Biochemist: The target is an EthD domain-containing protein from the fungal family Ceratocystidaceae, possibly just one domain of it.

Target sequence: MSGTGTFSVSFTYVNDPKASFDLDYYLKTHMPLVESKWKEFGLLGYKVVQYDTSDPDNQPPLRVVCISTWKDEASWKNAFAQSCTAAILDDVPNFSSIPVKPYTGIFY

Starting design, a 68-residue minibinder: GLSLNERFNLIMFLGSPARIEEIKKMPREEKIRILEEVRKKKKERYEKRGMGKAFEEIMEELKRVILN

Predicted complex (target, then binder):
């Protein structure tokens, strides 16, 4: 259950003007792959935000963020250490022209 | 220690933590051959996606981590 104190990992993709991001592949292929590999290690769920880039005078610094929720930090560290994590991360060039940057955090 | 991003890059390019530890124990010449194999396997896919610069930066990071 997400709430105050719940552990989170955000997977971010910066808004580079030359970048491409295939949201359809991300939602239909990449995220199911992620769930299939990490759910047994404590991934509780995720939300994907695509930022509005249509206003040339108000460009966001990020294009997409996946905000994931984990049972706890130890579960995240264990999932990240699994051999399956390589398959998840190696999939990134199939949908993104920029590398993923992860940030850990706590929900409040 | 290694940052979370550095750990991401190691796993993405080299494989599991156990495999990474095996590589670190290898002679330098073998580490270089492994890095060149990674380049051969991944460079084209990254370049086609516009990640050529990022690919080279990650390769340089890997060299610093496993050859030193």
């Amino acid at each position: 259950m997400s709430g105050t104190g719940t552990f989170s990992v955000s997977f971010t993709y910066v808004n580079d003007p030359k970048a491409s991001f295939d949201l359809d592949y991300y939602l239909k292929t990449h995220m199911p792959l992620v769930e299939s590999k990490w759910k047994e290690f404590g991934l509780l769920g995720y939300k994907v935000v695509q930022y509005d880039t249509s206003d040339p005078d108000n460009q966001p610094p990020l294009r997409v963020v996946c905000i994931s929720t984990w049972k706890d930090e130890a579960s995240w560290k264990n999932a990240f250490a699994q051999s399956c994590t390589a398959a998840i991360l190696d999939d990134v060039p199939n949908f993104s022209s920029i590398p993923v940057k992860p940030y850990t955090g706590i929900f409040y | 220690g290694l940052s979370l991003n550095e750990r991401f890059n190691l796993i993405m390019f080299l494989g599991s933590p156990a495999r990474i530890e095996e590589i670190k124990k290898m002679p330098r010449e073998e580490k270089i051959r492994i890095l060149e194999e990674v380049r051969k396997k991944k460079k084209e896919r990254y370049e086609k996606r516009g990640m050529g610069k990022a690919f080279e930066e990650i390769m340089e990071e890997l060299k610093r981590v496993i050859l030193n």

Where is the site?

Structural biologist: It combines a helical stretch of the target, including F80, L89, D90 and P93, with a loop from S96 to V100 and the strand residues F11 and P102. The binder's first helix lies against F80 and L89, while its third and fourth meet D90, P93 and the loop. All structures and statements about binding here come from computation, not experiment. We compare each variant with the template, the best design so far.

Biochemist: What does N5->E do in the binder's first helix?

Structural biologist: The ranking is essentially unchanged, so the template stays. N5 only grazes the target's V100, K101 and P102. Glutamate rests against K101, a suitable neighbour for a negative charge, but without apparent benefit.

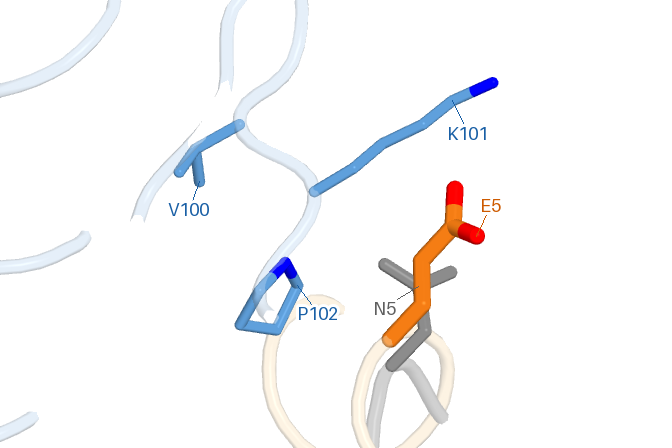
N5->E near target V100, K101 and P102, with the old side chain gray, the new one orange and target residues blue. Throughout, dashed lines are the polar contacts of just the one model drawn; the text goes by what most predictions agree on, which may be fewer bonds.

Biochemist: And M12->R, further along that helix?

Structural biologist: It ranks lower. Methionine makes a hydrophobic contact with the target's L89. With arginine there is no reliable placement to inspect, so the cause is uncertain.

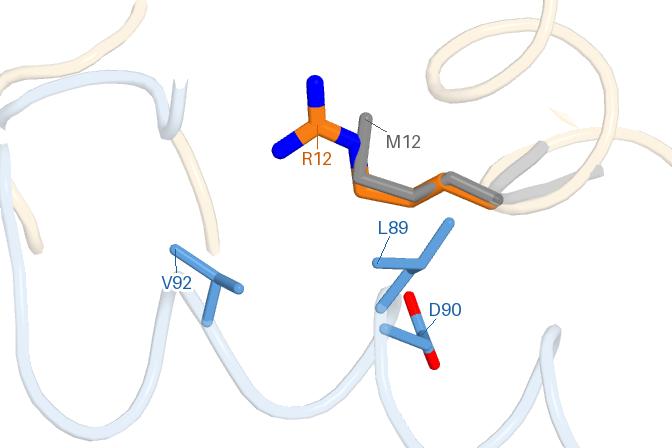
M12->R beside target L89, D90 and V92.

Biochemist: How about M51->L in the fourth helix?

Structural biologist: The predicted effect is negative. M51 lies against the target's P93, S97 and P99. Branched leucine may fit there less easily than flexible methionine, though its position can't be modelled confidently.

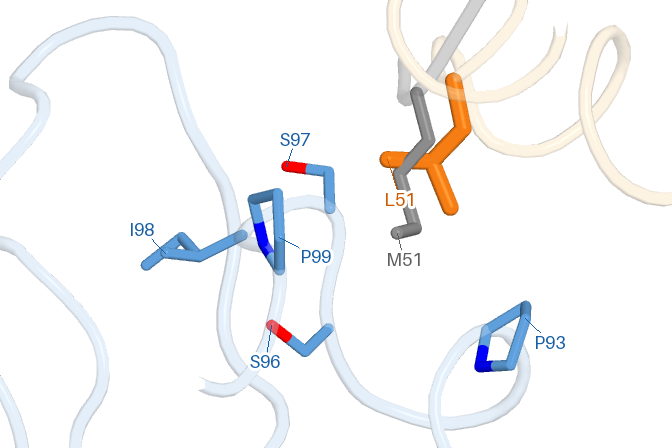
M51->L with target P93, S97 and P99.

Biochemist: What about R45->L in the third helix?

Structural biologist: That is expected to be a weaker binder. R45 forms a salt bridge with the target's D90, hydrogen-bonds to its backbone and touches P93. The new arrangement is uncertain, but leucine's side chain can supply neither polar interaction.

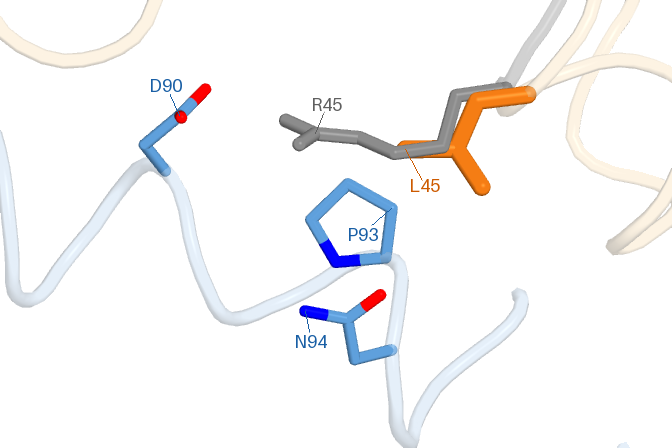
R45->L near target D90, P93 and N94.

Biochemist: What happens with N5->R?

Structural biologist: It ranks lower. Asparagine's marginal contact gives way to a complex with no dependable geometry. Repulsion from the target's K101 is plausible, since glutamate is tolerated here.

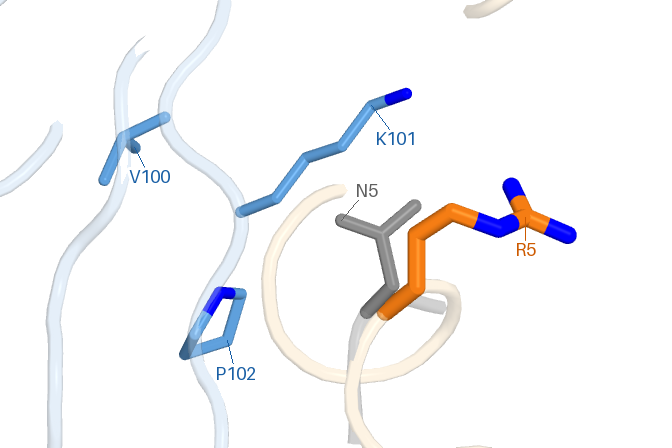
N5->R near target V100, K101 and P102.

Biochemist: And L4->I together with P17->L?

Structural biologist: Their combined predicted effect is negative. In the template, L4 touches the target's F80 and P102, and P17, in the second helix, touches A81. The variant's placement is unclear, and neither edit can be blamed individually.

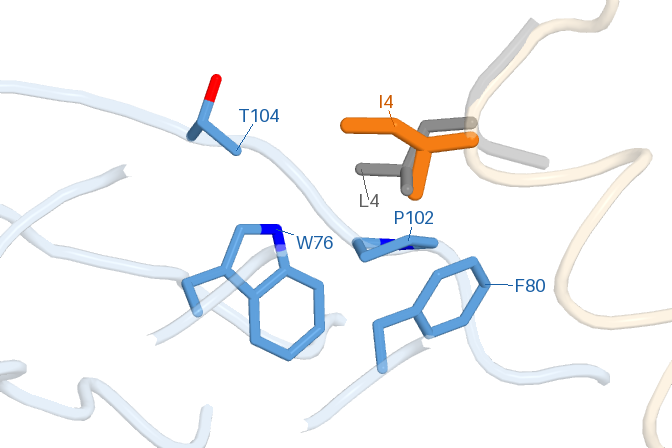
L4->I with target W76, F80, P102 and T104.

Biochemist: What does A54->W do in the fourth helix?

Structural biologist: It ranks higher and becomes the template. Alanine scarcely reaches the target's P99, whereas tryptophan packs against it, and aromatic rings often pair well with proline. The binder's Y46 also gains a hydrogen bond to the target's D90, which may contribute.

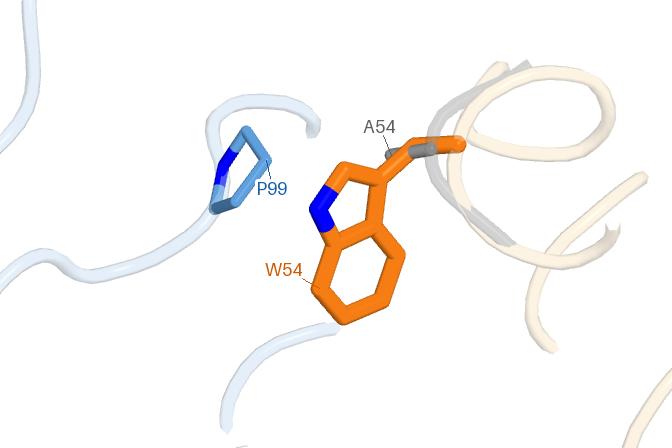
A54->W beside target P99.

Biochemist: How does R7->S fare in the first helix?

Structural biologist: The predicted effect is neutral, and the template keeps arginine. Both residues touch the target's F80, so this contact apparently needs neither length nor charge.

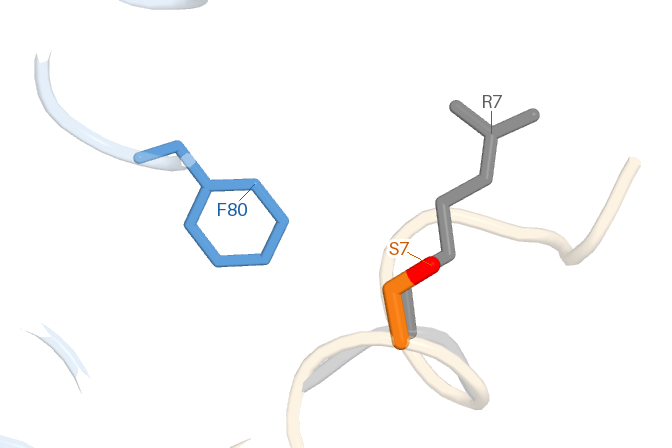
R7->S beside target F80.

Biochemist: And R7->Q?

Structural biologist: This variant is expected to be a stronger binder, and it is the new template. Glutamine lies against F80 just as arginine and serine do, so the contacts don't explain the gain.

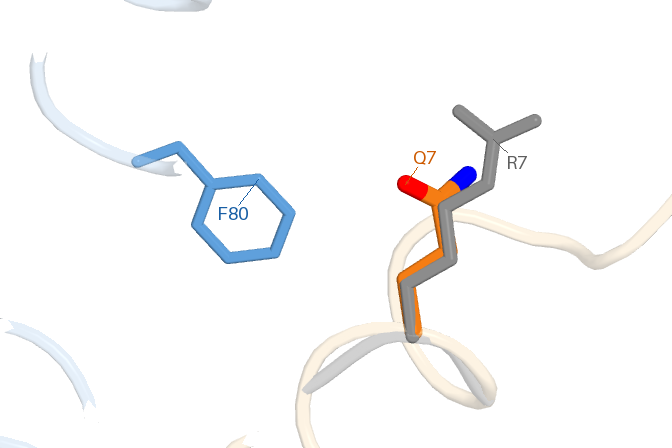
R7->Q beside target F80.

Biochemist: What about M51->T?

Structural biologist: It ranks far lower. Threonine keeps the target's S97 but loses P93 and P99. The binder's W54 picks up target I98, but its N5 loses the P102 contact it has in the template, and Y46 loses its bond to D90. With leucine also unfavorable, methionine's long, unbranched shape seems to matter.

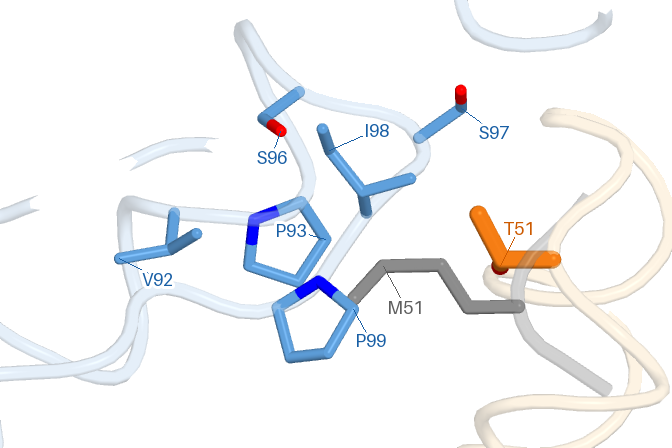
M51->T with target P93, S97, I98 and P99.

Biochemist: What happens with R49->M in the third helix?

Structural biologist: The predicted effect is strongly negative. In the template, R49 hydrogen-bonds to the target's S20 and the backbone of P93 and N94, while lying against P93, F95, S96 and S97. Methionine retains only the packing on P93. The binder's R45 gains a bond to N94, but its N5, Y46 and M51 all lose contacts. Arginine's polar tip probably anchors this region.

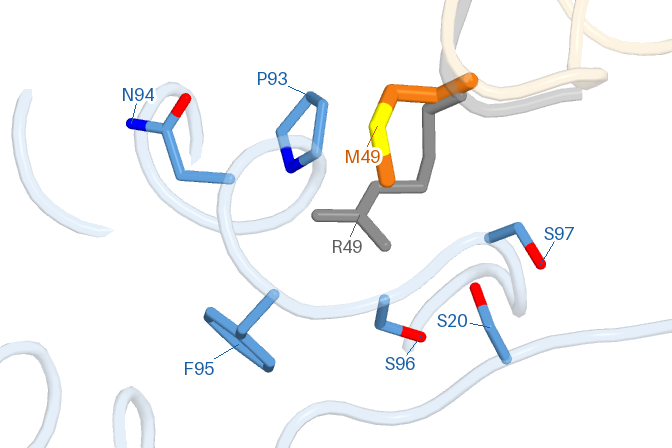
R49->M with target S20, P93, N94 and S97.

Biochemist: And N5->E combined with M12->R?

Structural biologist: This variant ranks far higher, and both edits enter the template. E5 adds the target's K101 to the existing P102 contact. R12 keeps methionine's contact with L89, hydrogen-bonds to its backbone and reaches D90, against which the binder's K42 now packs too. Separately, on the starting design, these edits are neutral and unfavorable, respectively. The gain may depend on their pairing or on W54 and Q7, so neither gets sole credit.

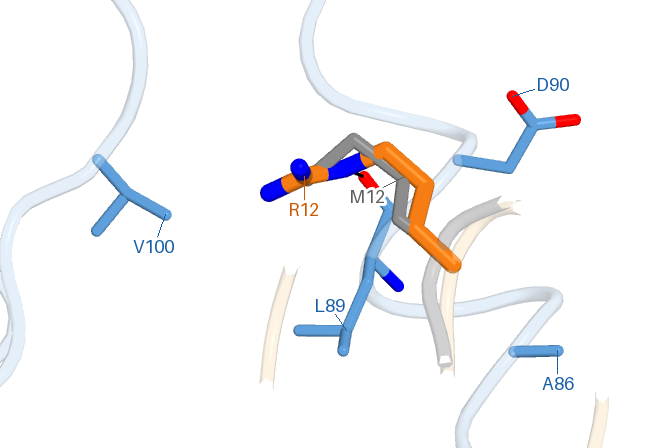
M12->R with target A86, L89, D90 and V100.

Biochemist: How does L4->S compare?

Structural biologist: It is expected to be a much weaker binder. Leucine spans the target's F80 and P102, while small, polar serine holds no lasting contact. The binder's S16 gains target S83, but its E5, Q7 and F8 lose P102, F80 and F11, respectively. Leucine seems to help seat this end of the helix.

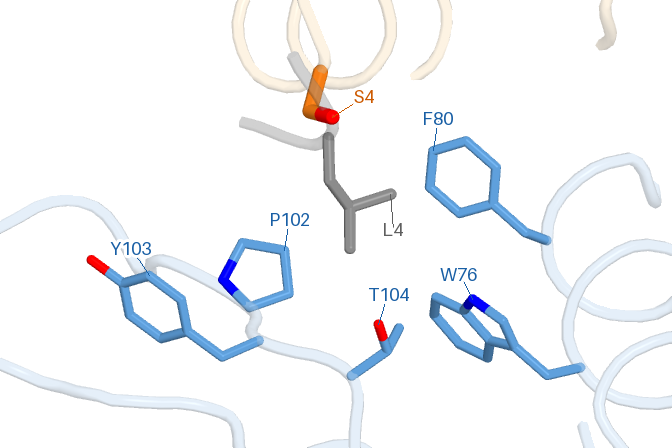
L4->S near target W76, F80 and P102.

Biochemist: What about F8->I, a turn along?

Structural biologist: It ranks far lower. F8 fills a hydrophobic patch formed by the target's F11, W76, F80, L89, V100 and P102. Isoleucine misses F11, W76 and V100, and the binder's E5 loses P102. The patch appears to need the ring's size and shape as well as its hydrophobicity.

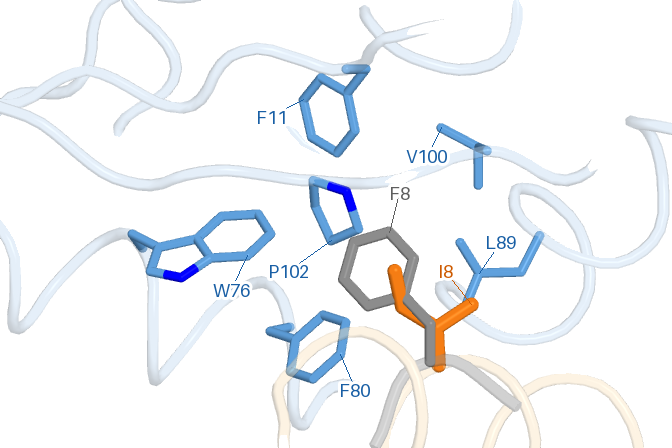
F8->I with target F11, W76, F80, L89, V100 and P102.

Biochemist: And L4->Y?

Structural biologist: The predicted effect is strongly negative. Tyrosine keeps the target's F80, reaches W76 and T104, and hydrogen-bonds to W76, but both it and the binder's E5 lose P102. Serine loses those P102 contacts too, suggesting that a close fit there matters more than new contacts elsewhere.

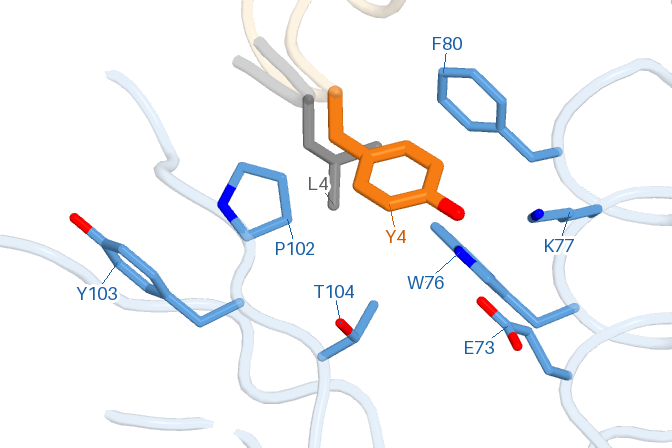
L4->Y with target W76, F80, P102 and T104.

Biochemist: What does R49->L do?

Structural biologist: It ranks far lower. Leucine touches the target's P93 and S97 but makes none of arginine's hydrogen bonds. The binder's R45 again bonds to N94, while its R12, K42 and Y46 each lose a contact with D90. As with methionine, hydrophobic packing seems a poor substitute.

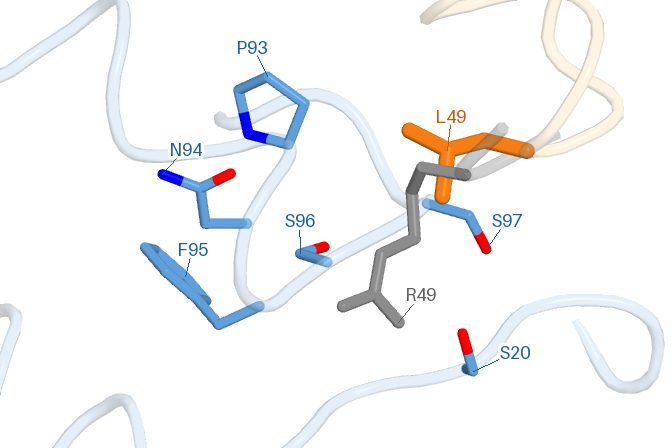
R49->L with target S20, P93, N94 and S97.

Biochemist: How about R12->N?

Structural biologist: It ranks about the same, so R12 stays. Asparagine still touches the target's L89 and D90, though the backbone hydrogen bond and the binder's K42 packing on D90 disappear. Neither those contacts nor a positive charge here seems essential.

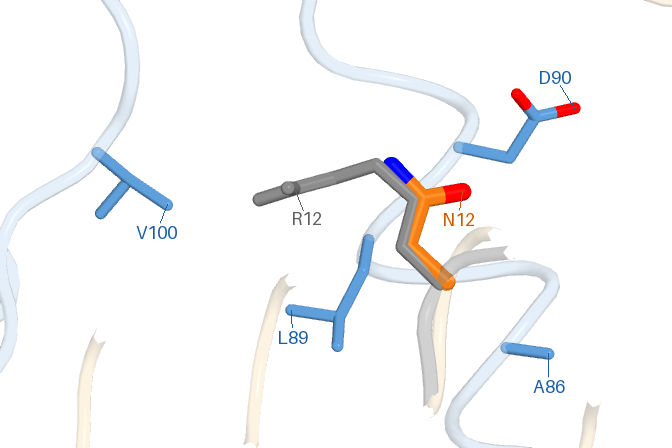
R12->N with target L89 and D90.

Biochemist: And R45->E?

Structural biologist: That is expected to be a much weaker binder. Arginine's salt bridge and hydrogen bond give way to a negative charge beside the target's negative D90. The binder's R12 and K42 stop packing on D90, and E5 loses P102. Repulsion probably compounds the loss of pairing that leucine also suffers.

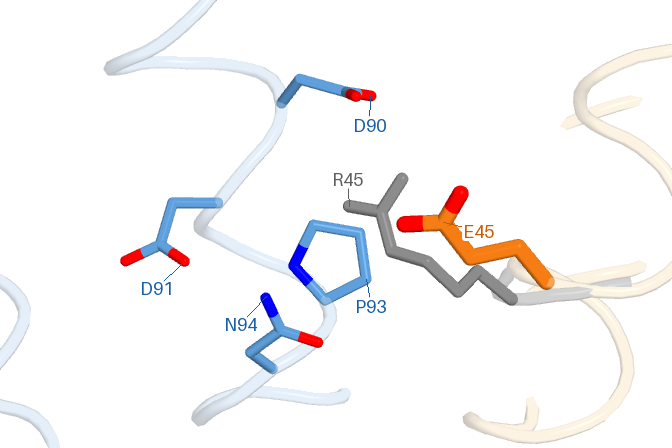
R45->E near target D90, D91 and P93.

Biochemist: What about Y46->F in the third helix?

Structural biologist: It ranks far lower. The ring still meets the target's P93, but without the hydroxyl it cannot hydrogen-bond to D90, and the binder's K42 stops packing there. That K42 contact also vanishes harmlessly with R12->N, which points to the hydroxyl as the important loss.

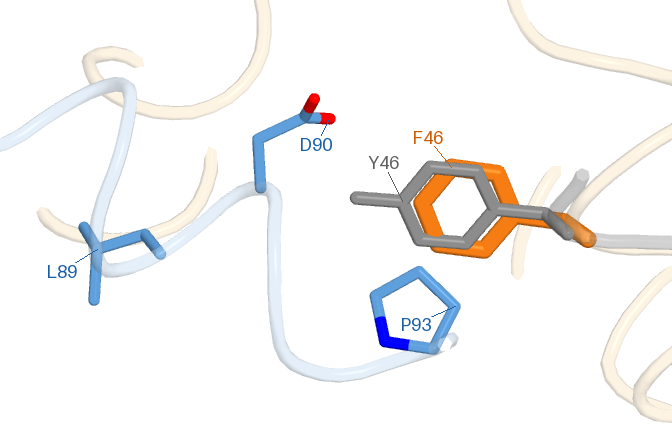
Y46->F with target L89, D90 and P93.

Biochemist: Which design is best overall?

Structural biologist: The template carrying N5->E, R7->Q, M12->R and A54->W. It ranks far higher than the start, and its interface is predicted with confidence.

Final design: GLSLEEQFNLIRFLGSPARIEEIKKMPREEKIRILEEVRKKKKERYEKRGMGKWFEEIMEELKRVILN

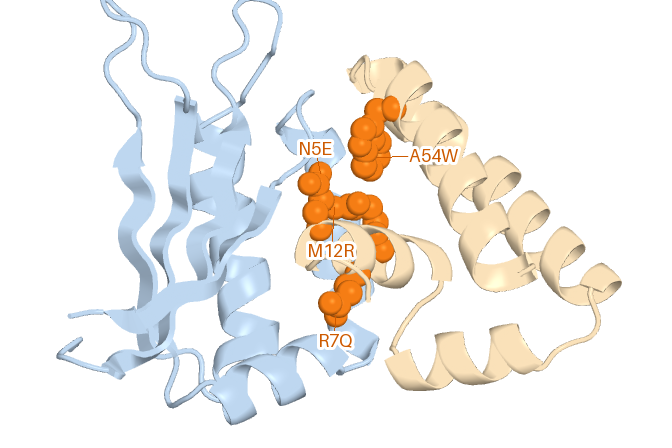
The final complex, with the target pale blue, the binder pale orange and side chains that differ from the start as orange spheres.

Biochemist: So what does this target want from a binder?

Structural biologist: The predictions favor hydrophobic packing on either side of a polar centre. In the binder's first helix, that means aromatic F8 filling the patch around the target's F80, and medium-sized L4 reaching P102. In the fourth, it means flexible M51 and broad W54 against the target's P99 loop.

Between them, they favor positive R45 and the hydroxyl of Y46 facing the target's D90, with R49 donating hydrogen bonds to S20 and the backbone of P93 and N94. Glutamine is preferred at binder position 7, and E5 is favored in combination with R12, where asparagine does about as well.

They disfavor serine or tyrosine at binder position 4, arginine at 5, a smaller aliphatic residue at 8, leucine or negative charge at 45, loss of the hydroxyl at 46, hydrophobic replacements at 49, and shorter, branched side chains at 51.